Antibody substitutions against a DUF2524 family protein

The target is a DUF2524 family protein from Thermoactinomycetaceae, possibly one domain of it: MDKSQSQDLQHTLSYLHNEINRIEAIAETLSTRARDHYHQLTNYEDKGLTDMAVEEQHAARQLATIQKMCITMAGKLGQLNEDGNGDNGWESGQVDQTH

The starting antibody Fv, numbered sequentially along each chain, is: VH: EVQLVESGGGLVQPGGSLRLSCAASGFDDDDLKVHWVRQAPGKGLEWVAYIYASVRFKSYADSVKGRFTISADTSKNTAYLQMNSLRAEDTAVYYCARRDDYYTSGGSTYYWGQGTLVTVSS VL: DIQMTQSPSSLSASVGDRVTITCRASQSVPIPPAWYQQKPGKAPKLLIYSTSILQSGVPSRFSGSRSGTDFTLTISSLQPEDFATYYCQQQYLFRWTFGQGTKVEIK

Backbone model:
Amino acid sequence: MDKSQSQDLQHTLSYLHNEINRIEAIAETLSTRARDHYHQLTNYEDKGLTDMAVEEQHAARQLATIQKMCITMAGKLGQLNEDGNGDNGWESGQVDQTH
Amino acid sequence: EVQLVESGGGLVQPGGSLRLSCAASGFDDDDLKVHWVRQAPGKGLEWVAYIYASVRFKSYADSVKGRFTISADTSKNTAYLQMNSLRAEDTAVYYCARRDDYYTSGGSTYYWGQGTLVTVSS
Amino acid sequence: DIQMTQSPSSLSASVGDRVTITCRASQSVPIPPAWYQQKPGKAPKLLIYSTSILQSGVPSRFSGSRSGTDFTLTISSLQPEDFATYYCQQQYLFRWTFGQGTKVEIK
């Protein structure tokens, strides 16, 4: 891999990392608003509004799943970047250093 | 009722070690997603570390990298901060902030503990 | 890393005054900041997220805005219970950066 190809790879990794961050931020904002809507709708104690509140809670949980996917991808990109650049690649991937 | 309690603070000499705990109860979300934030006496808030346990993702502030280790024991619903090679500038109240993506109250996804004091002094 | 610089570091104001606190990011940020309130001896409390969205239960006298890399917290009519220190906070993939804080004192 010549220097030009290595710089193109680094630009691509940086691009993907930034896009994952933007997706995560959108999911965070929408998830938080969905939980606020859930709270507001349940305060009226109305069966019809309660059905709408359940849909907001479901949306918030789906958005939290998207955030989990984003941080997983960002972690993997970080490992690739460190492995491609250097001697001290992470030893991450230990299943249970805290258990 | 949701509770989040930090513990393990105390007085320690420079170069010493302490382990802080962030124990939770009453959370709907059992996945540990925890920040540690510290505040030196009379100073502002400083982010220290983060763990997302199920993903095994960890990140650290540059000021503590290599000295502190964040970890979790999901069976005990507890996150930990192992602090080694402590310095005087590590003196602070340490807060944990835990995310709950399933909570039913409006607003913030983070609950904060009341803090535990760490004093590093000769 | 993104640095967040708050101004002023402290201020004194009377009940009813309009108070403005500014936080400047050291570079363009893809993620809108949050604002926290902290009272003595207590953990920080989220007031505003995503630049201008009020947290549930936060009074409408609080507002947030953005101009480029400058972010502003405004209290339209200061109340005695607003005595606190205020922090802006930036998040990037779960790394947090706080401003230095602004202490608001009520005359």

All structures and binding outcomes here are computed predictions, not measurements.

1. Problem: VH G107P replaces a CDR-H3 glycine grazing target Arg35 and Asp36; VL F94K replaces a CDR-L3 ring against target Glu24 and Ile71. Do they raise binding? Solution: They do, by prediction, and this variant becomes the working design. VH Pro107 meets target His39, while VL Lys94 forms salt bridges with target Glu24 and Glu28. A positive charge probably suits this acidic patch, though either substitution could contribute.

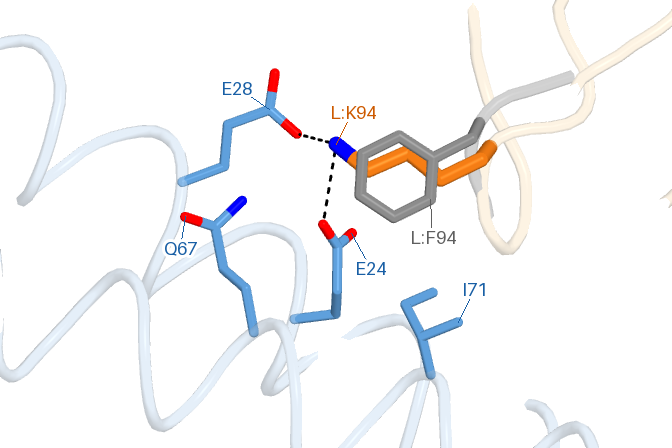
VL F94K near target Glu24, Glu28 and Ile71, with the old side chain gray, the new orange and target residues blue. Throughout, dashed lines are the polar contacts of just the one model drawn; the description keeps to bonds found in a majority of the models.

2. Problem: VH Y52L replaces a CDR-H2 ring against target Lys68 and Ile71. VL Y92F alters a tyrosine that contacts target His17 and Asn21 and hydrogen-bonds to Asn18. Good idea or bad? Solution: Bad; predicted binding drops sharply, so the working design stays. No reliable pose emerges, perhaps because ring packing and a hydroxyl disappear together.

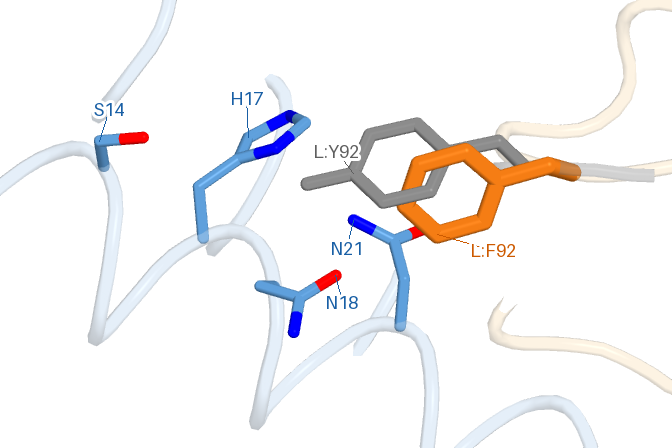
VL Y92F near target His17, Asn18 and Asn21.

3. Problem: VH Y111F alters a tyrosine hydrogen-bonded to target Arg35. VL Y49L replaces a framework tyrosine that lies against target Thr29, Thr32 and Arg33 and hydrogen-bonds to Asp36. Does this variant bind better or worse? Solution: Worse, by prediction, and it is dropped. The pose shifts and neither new residue keeps steady contact, plausibly because neither side chain can hydrogen-bond.

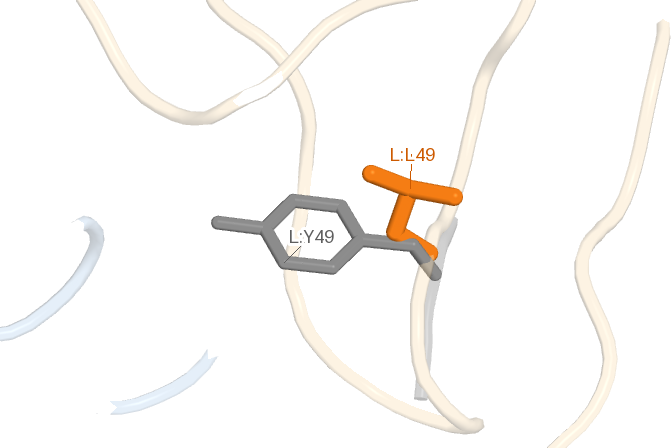
VL Y49L, with the old binder overlaid on the new pose.

4. Problem: In CDR-H2, VH S54L replaces a serine skimming target Lys68, and VH F57H replaces a ring on target Ile71, Ala74 and Gly75. Does binding rise? Solution: No; modelled binding falls steeply, and both are discarded. In a different pose, VH Leu54 meets target Ile71 and VH His57 meets target Asn21. Histidine may be too polar for the original patch.

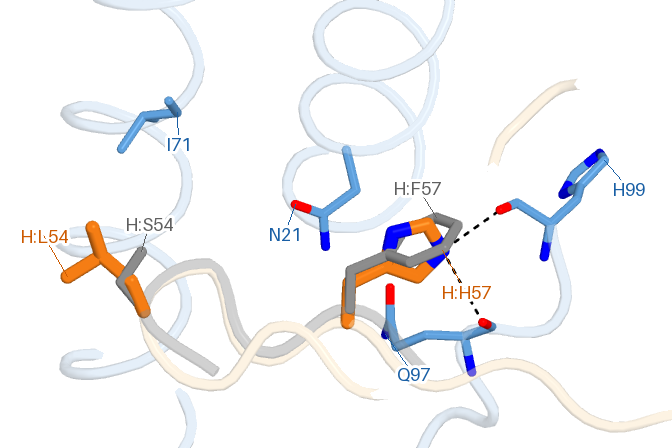
VH F57H and S54L near target Asn21 and Ile71, with the old binder overlaid on the new pose.

5. Problem: VH F57T replaces that same ring, and VH P107V replaces the proline against target His39. Do they help or hurt? Solution: They hurt predicted binding greatly and are dropped. The model cannot place the binder confidently. Threonine may cover too little nonpolar surface, and losing proline may loosen CDR-H3.

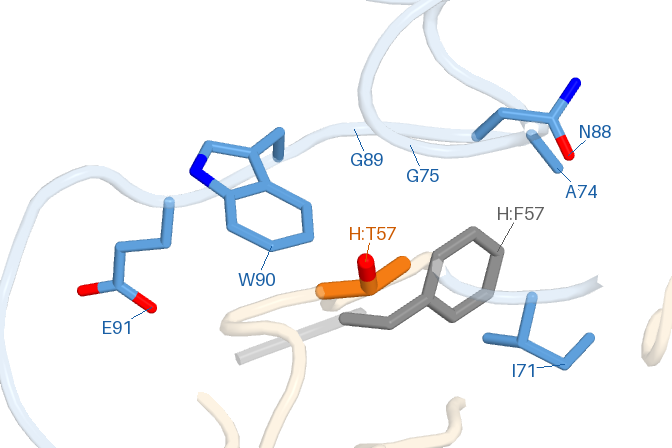
VH F57T overlaid on the earlier pose, near target Ile71, Ala74 and Gly75.

6. Problem: VH D31Y, in CDR-H1, and VH R99N, in CDR-H3, replace residues salt-bridged to target Lys68 and Glu28, respectively. Is this variant better or worse? Solution: Far worse in predicted binding, with no dependable pose; the working design stays. Removing two complementary charges is the likely cost.

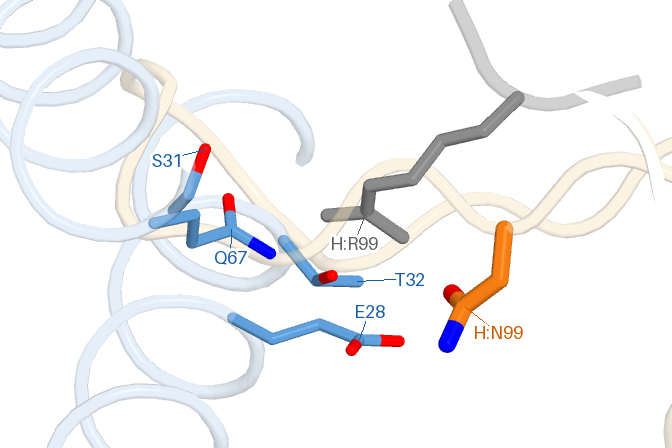
VH R99N overlaid on the earlier pose, near target Glu28 and Thr32.

7. Problem: VH A53I enlarges an alanine brushing target Val95, and VH V55N replaces a valine against target Lys68. Do they strengthen binding? Solution: They don't; computed binding is much weaker, and neither is kept. The binder docks differently, with VH Ile53 lacking steady contact and VH Asn55 hydrogen-bonding to target His17 and Asn21. These CDR-H2 positions may prefer small nonpolar residues.

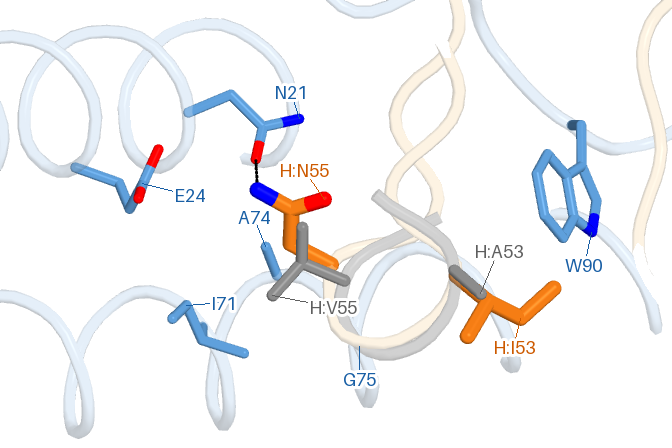
VH V55N and A53I near target Asn21 and Ile71, with the old binder overlaid on the new pose.

8. Problem: VH V55F enlarges that valine, and VL Q91F replaces a CDR-L3 glutamine hydrogen-bonded to target Glu28. Good idea or bad? Solution: Bad; expected affinity plunges, and both are dropped. In another pose, VH Phe55 nestles among target Ile20, Cys70, Ile71 and their neighbours, while VL Phe91 only grazes target Thr32. The new packing apparently cannot replace the original arrangement and its hydrogen bond.

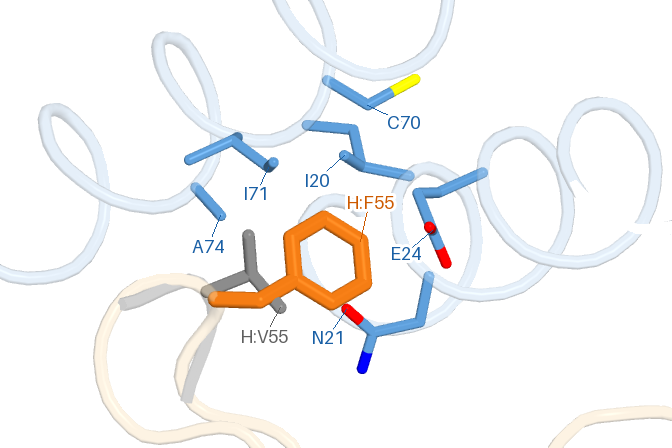
VH V55F near target Ile20, Cys70 and Ile71, with the old binder overlaid on the new pose.

9. Problem: VH F57Y adds a hydroxyl to the ring on target Ile71, and VH G106W replaces a glycine whose backbone bonds to target Arg35. VL Q55Y replaces a glutamine skimming target Asp36, and VL Y92S shrinks the tyrosine bonded to target Asn18. Better or worse? Solution: Much worse, by prediction; the working design stays. The pose shifts. VH Trp106 contacts target Arg35 and His39, but the other three lack steady contacts. Tryptophan's bulk or the lost VL Tyr92 could be responsible.

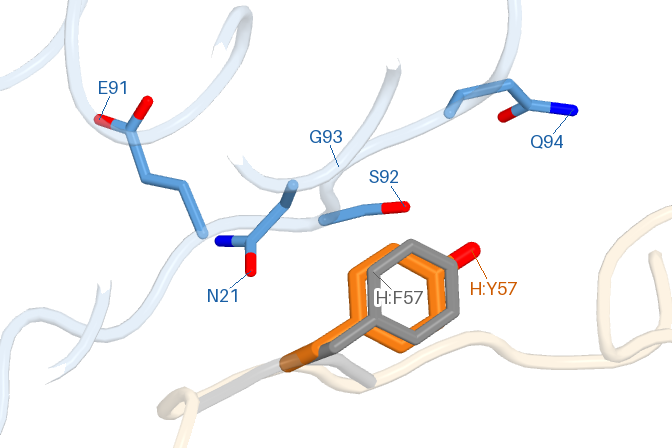
VH F57Y near target Asn21 and Glu91, with the old binder overlaid on the new pose.

10. Problem: VH F57Y alters the ring on target Ile71, and VH Y103F alters a CDR-H3 tyrosine grazing target Arg35. VL P32A replaces a proline without steady contact, and VL Q55T replaces the glutamine near target Asp36. Does binding rise? Solution: It does, by prediction, and all four enter the working design. VH Tyr57 keeps its predecessor's contacts, so it was probably not the main trouble in variant 9. VH Phe103 settles against target Arg35, Tyr38, Gln57 and Ala60, while the VL positions gain nothing. Shedding the hydroxyl may let this ring pack closer, although no variant isolates it.

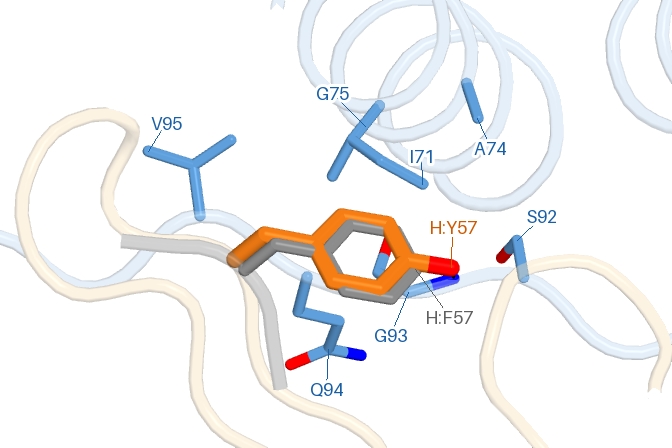
VH F57Y near target Ile71, Ala74 and Gly75.

11. Problem: VH R99Q replaces the arginine bonded to target Glu28 and Thr32, and VL Y92T replaces the tyrosine against target Asn18 and Asn21. Helpful or harmful? Solution: Very harmful to predicted binding, so both are dropped. No trustworthy pose appears. Glutamine cannot form the salt bridge, and threonine probably lacks tyrosine's reach.

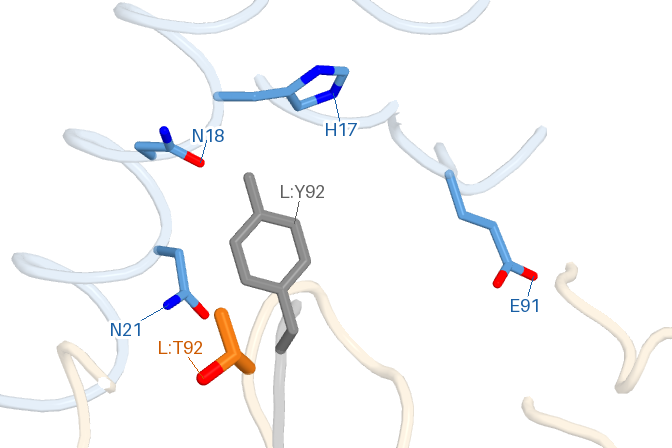
VL Y92T overlaid on the earlier pose, near target His17, Asn18 and Asn21.

12. Problem: VH Y57G removes the ring on target Ile71, Ala74 and Gly75, and VH D101K reverses a charge beside target Ala64. Is binding better or worse? Solution: Far worse in the model, which finds no convincing pose; neither is kept. Glycine offers no side chain for packing, and lysine may be repelled by nearby basic target residues.

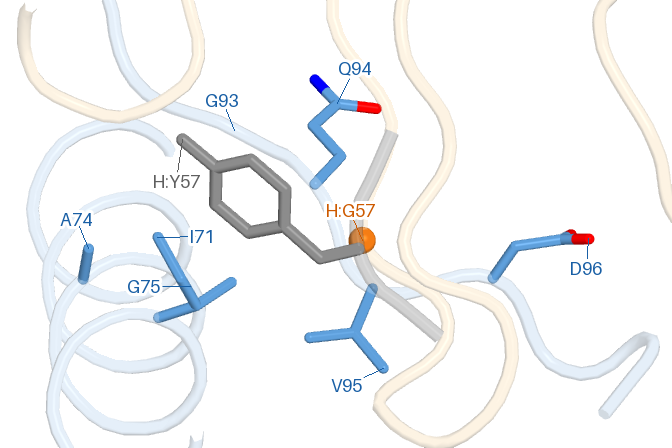
VH Y57G overlaid on the earlier pose, near target Ile71, Ala74 and Gly75.

13. Problem: VH Y57Q replaces the same ring, and VH S59T alters a CDR-H2 serine with no steady contact. Do they improve binding? Solution: No; predicted binding falls heavily, and the working design stays. In a different pose, VH Gln57 meets target Asn21 and VH Thr59 brushes target Gln94. Again, a polar side chain seems a poor replacement for this ring.

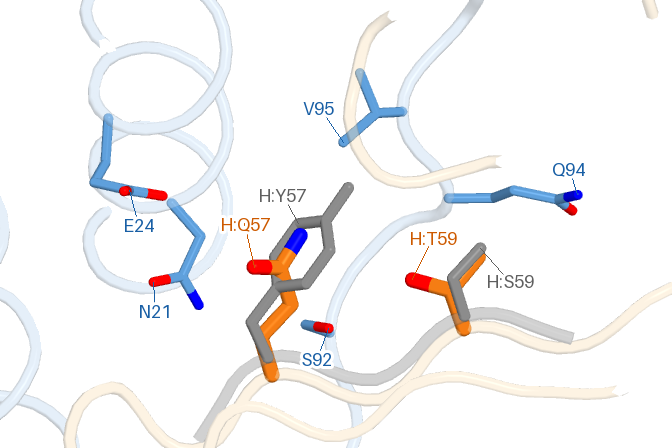
VH Y57Q and S59T near target Asn21 and Gln94, with the old binder overlaid on the new pose.

14. Problem: VH S54Y replaces a serine now hydrogen-bonded to target Lys68, and VH F103M replaces the ring against target Arg35 and Tyr38. VL I53F alters a CDR-L2 contact with target Arg33, and VL L93A shortens a leucine against target His17, Ile20, Asn21 and Ala74. Good idea or bad? Solution: Bad; computed affinity drops greatly, and all are discarded. The pose shifts. The new rings keep their predecessors' partners, but VH Met103 merely grazes target His39 and VL Ala93 retains only target Asn21. Lost packing is a likely cause.

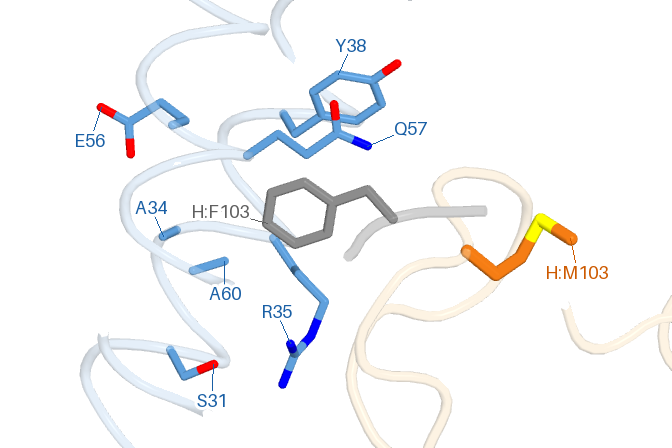
VH F103M near target Arg35, Tyr38, Gln57 and Ala60.

15. Problem: VH Y52D replaces the ring against target Lys68 and Ile71, and VH K58L replaces a CDR-H2 lysine skimming target Gly93 and Gln94. Does this variant bind better or worse? Solution: Worse, by prediction, and it is dropped. VH Asp52 only brushes target Trp90, while VH Leu58 rests against target Trp90 and Gln94. Contacts with this probably flexible tail may not repay the lost helix packing.

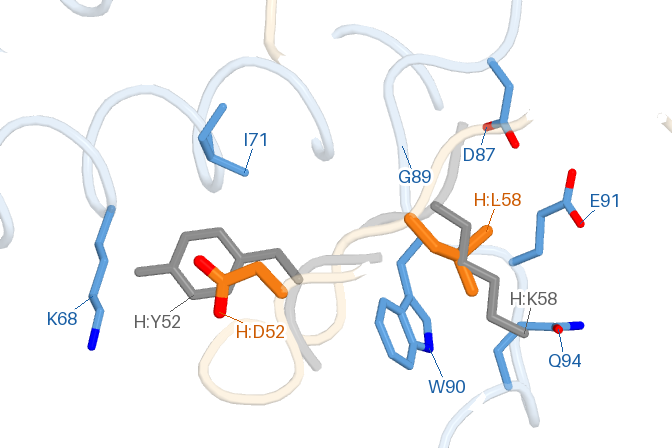
VH K58L and Y52D near target Lys68, Ile71, Trp90 and Gln94.

16. Problem: VH Y52R and S54H replace two partners of target Lys68. VH R56P replaces an arginine grazing target Gln94 and Val95, and VH R99Y replaces the arginine paired with target Glu28. Does binding rise? Solution: It doesn't; predicted binding is far lower, and none is kept. In a different pose, VH Arg52 forms a salt bridge with target Glu24, while the other three make only glancing contact. Losing the original ring and charge pair together probably undermines the fit.

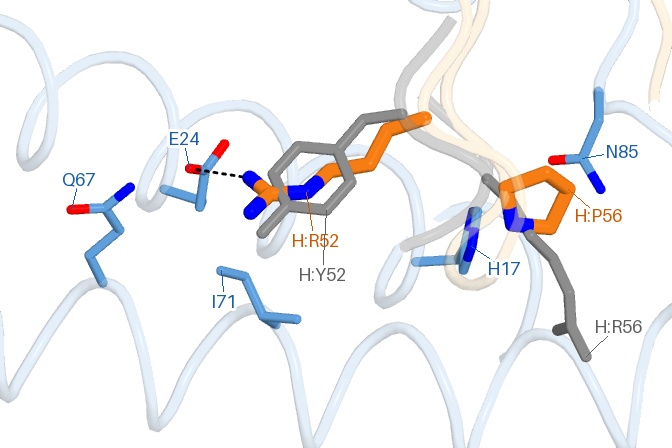
VH R56P and Y52R near target His17, Glu24 and Ile71, with the old binder overlaid on the new pose.

The best design is variant 10, carrying VH F57Y, Y103F and G107P with VL P32A, Q55T and F94K. It is predicted to bind far better than the start, with moderate confidence in its interface: VH: EVQLVESGGGLVQPGGSLRLSCAASGFDDDDLKVHWVRQAPGKGLEWVAYIYASVRYKSYADSVKGRFTISADTSKNTAYLQMNSLRAEDTAVYYCARRDDYFTSGPSTYYWGQGTLVTVSS VL: DIQMTQSPSSLSASVGDRVTITCRASQSVPIAPAWYQQKPGKAPKLLIYSTSILTSGVPSRFSGSRSGTDFTLTISSLQPEDFATYYCQQQYLKRWTFGQGTKVEIK

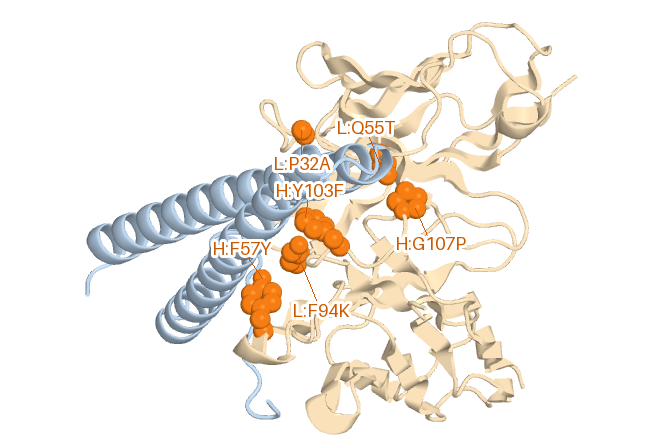
The final complex, with the target pale blue, the binder pale orange and substituted side chains as orange spheres.

Because substitutions always came in groups, each position's preference is an inference. The predictions favor complementary charges: VL Lys94 and VH Arg99 at the target's acidic Glu24 and Glu28 patch, supported by polar VL Gln91, and VH Asp31 and Asp100 opposite target Lys68 and Arg35.

They also favor aromatic packing on the helices: VH Tyr52 against target Lys68 and Ile71, phenylalanine or tyrosine at VH 57 over target Ile71, Ala74 and Gly75, and VH Phe103 beside target Tyr38. VL Tyr49 and Tyr92 add hydrogen bonds to target Asp36 and Asn18, while VL Leu93 supplies nonpolar bulk near target Ile20.

On this evidence, avoid removing those charges, replacing the rings with small or polar side chains, enlarging VH 53 to 55, or trading helix contacts for the target's tail.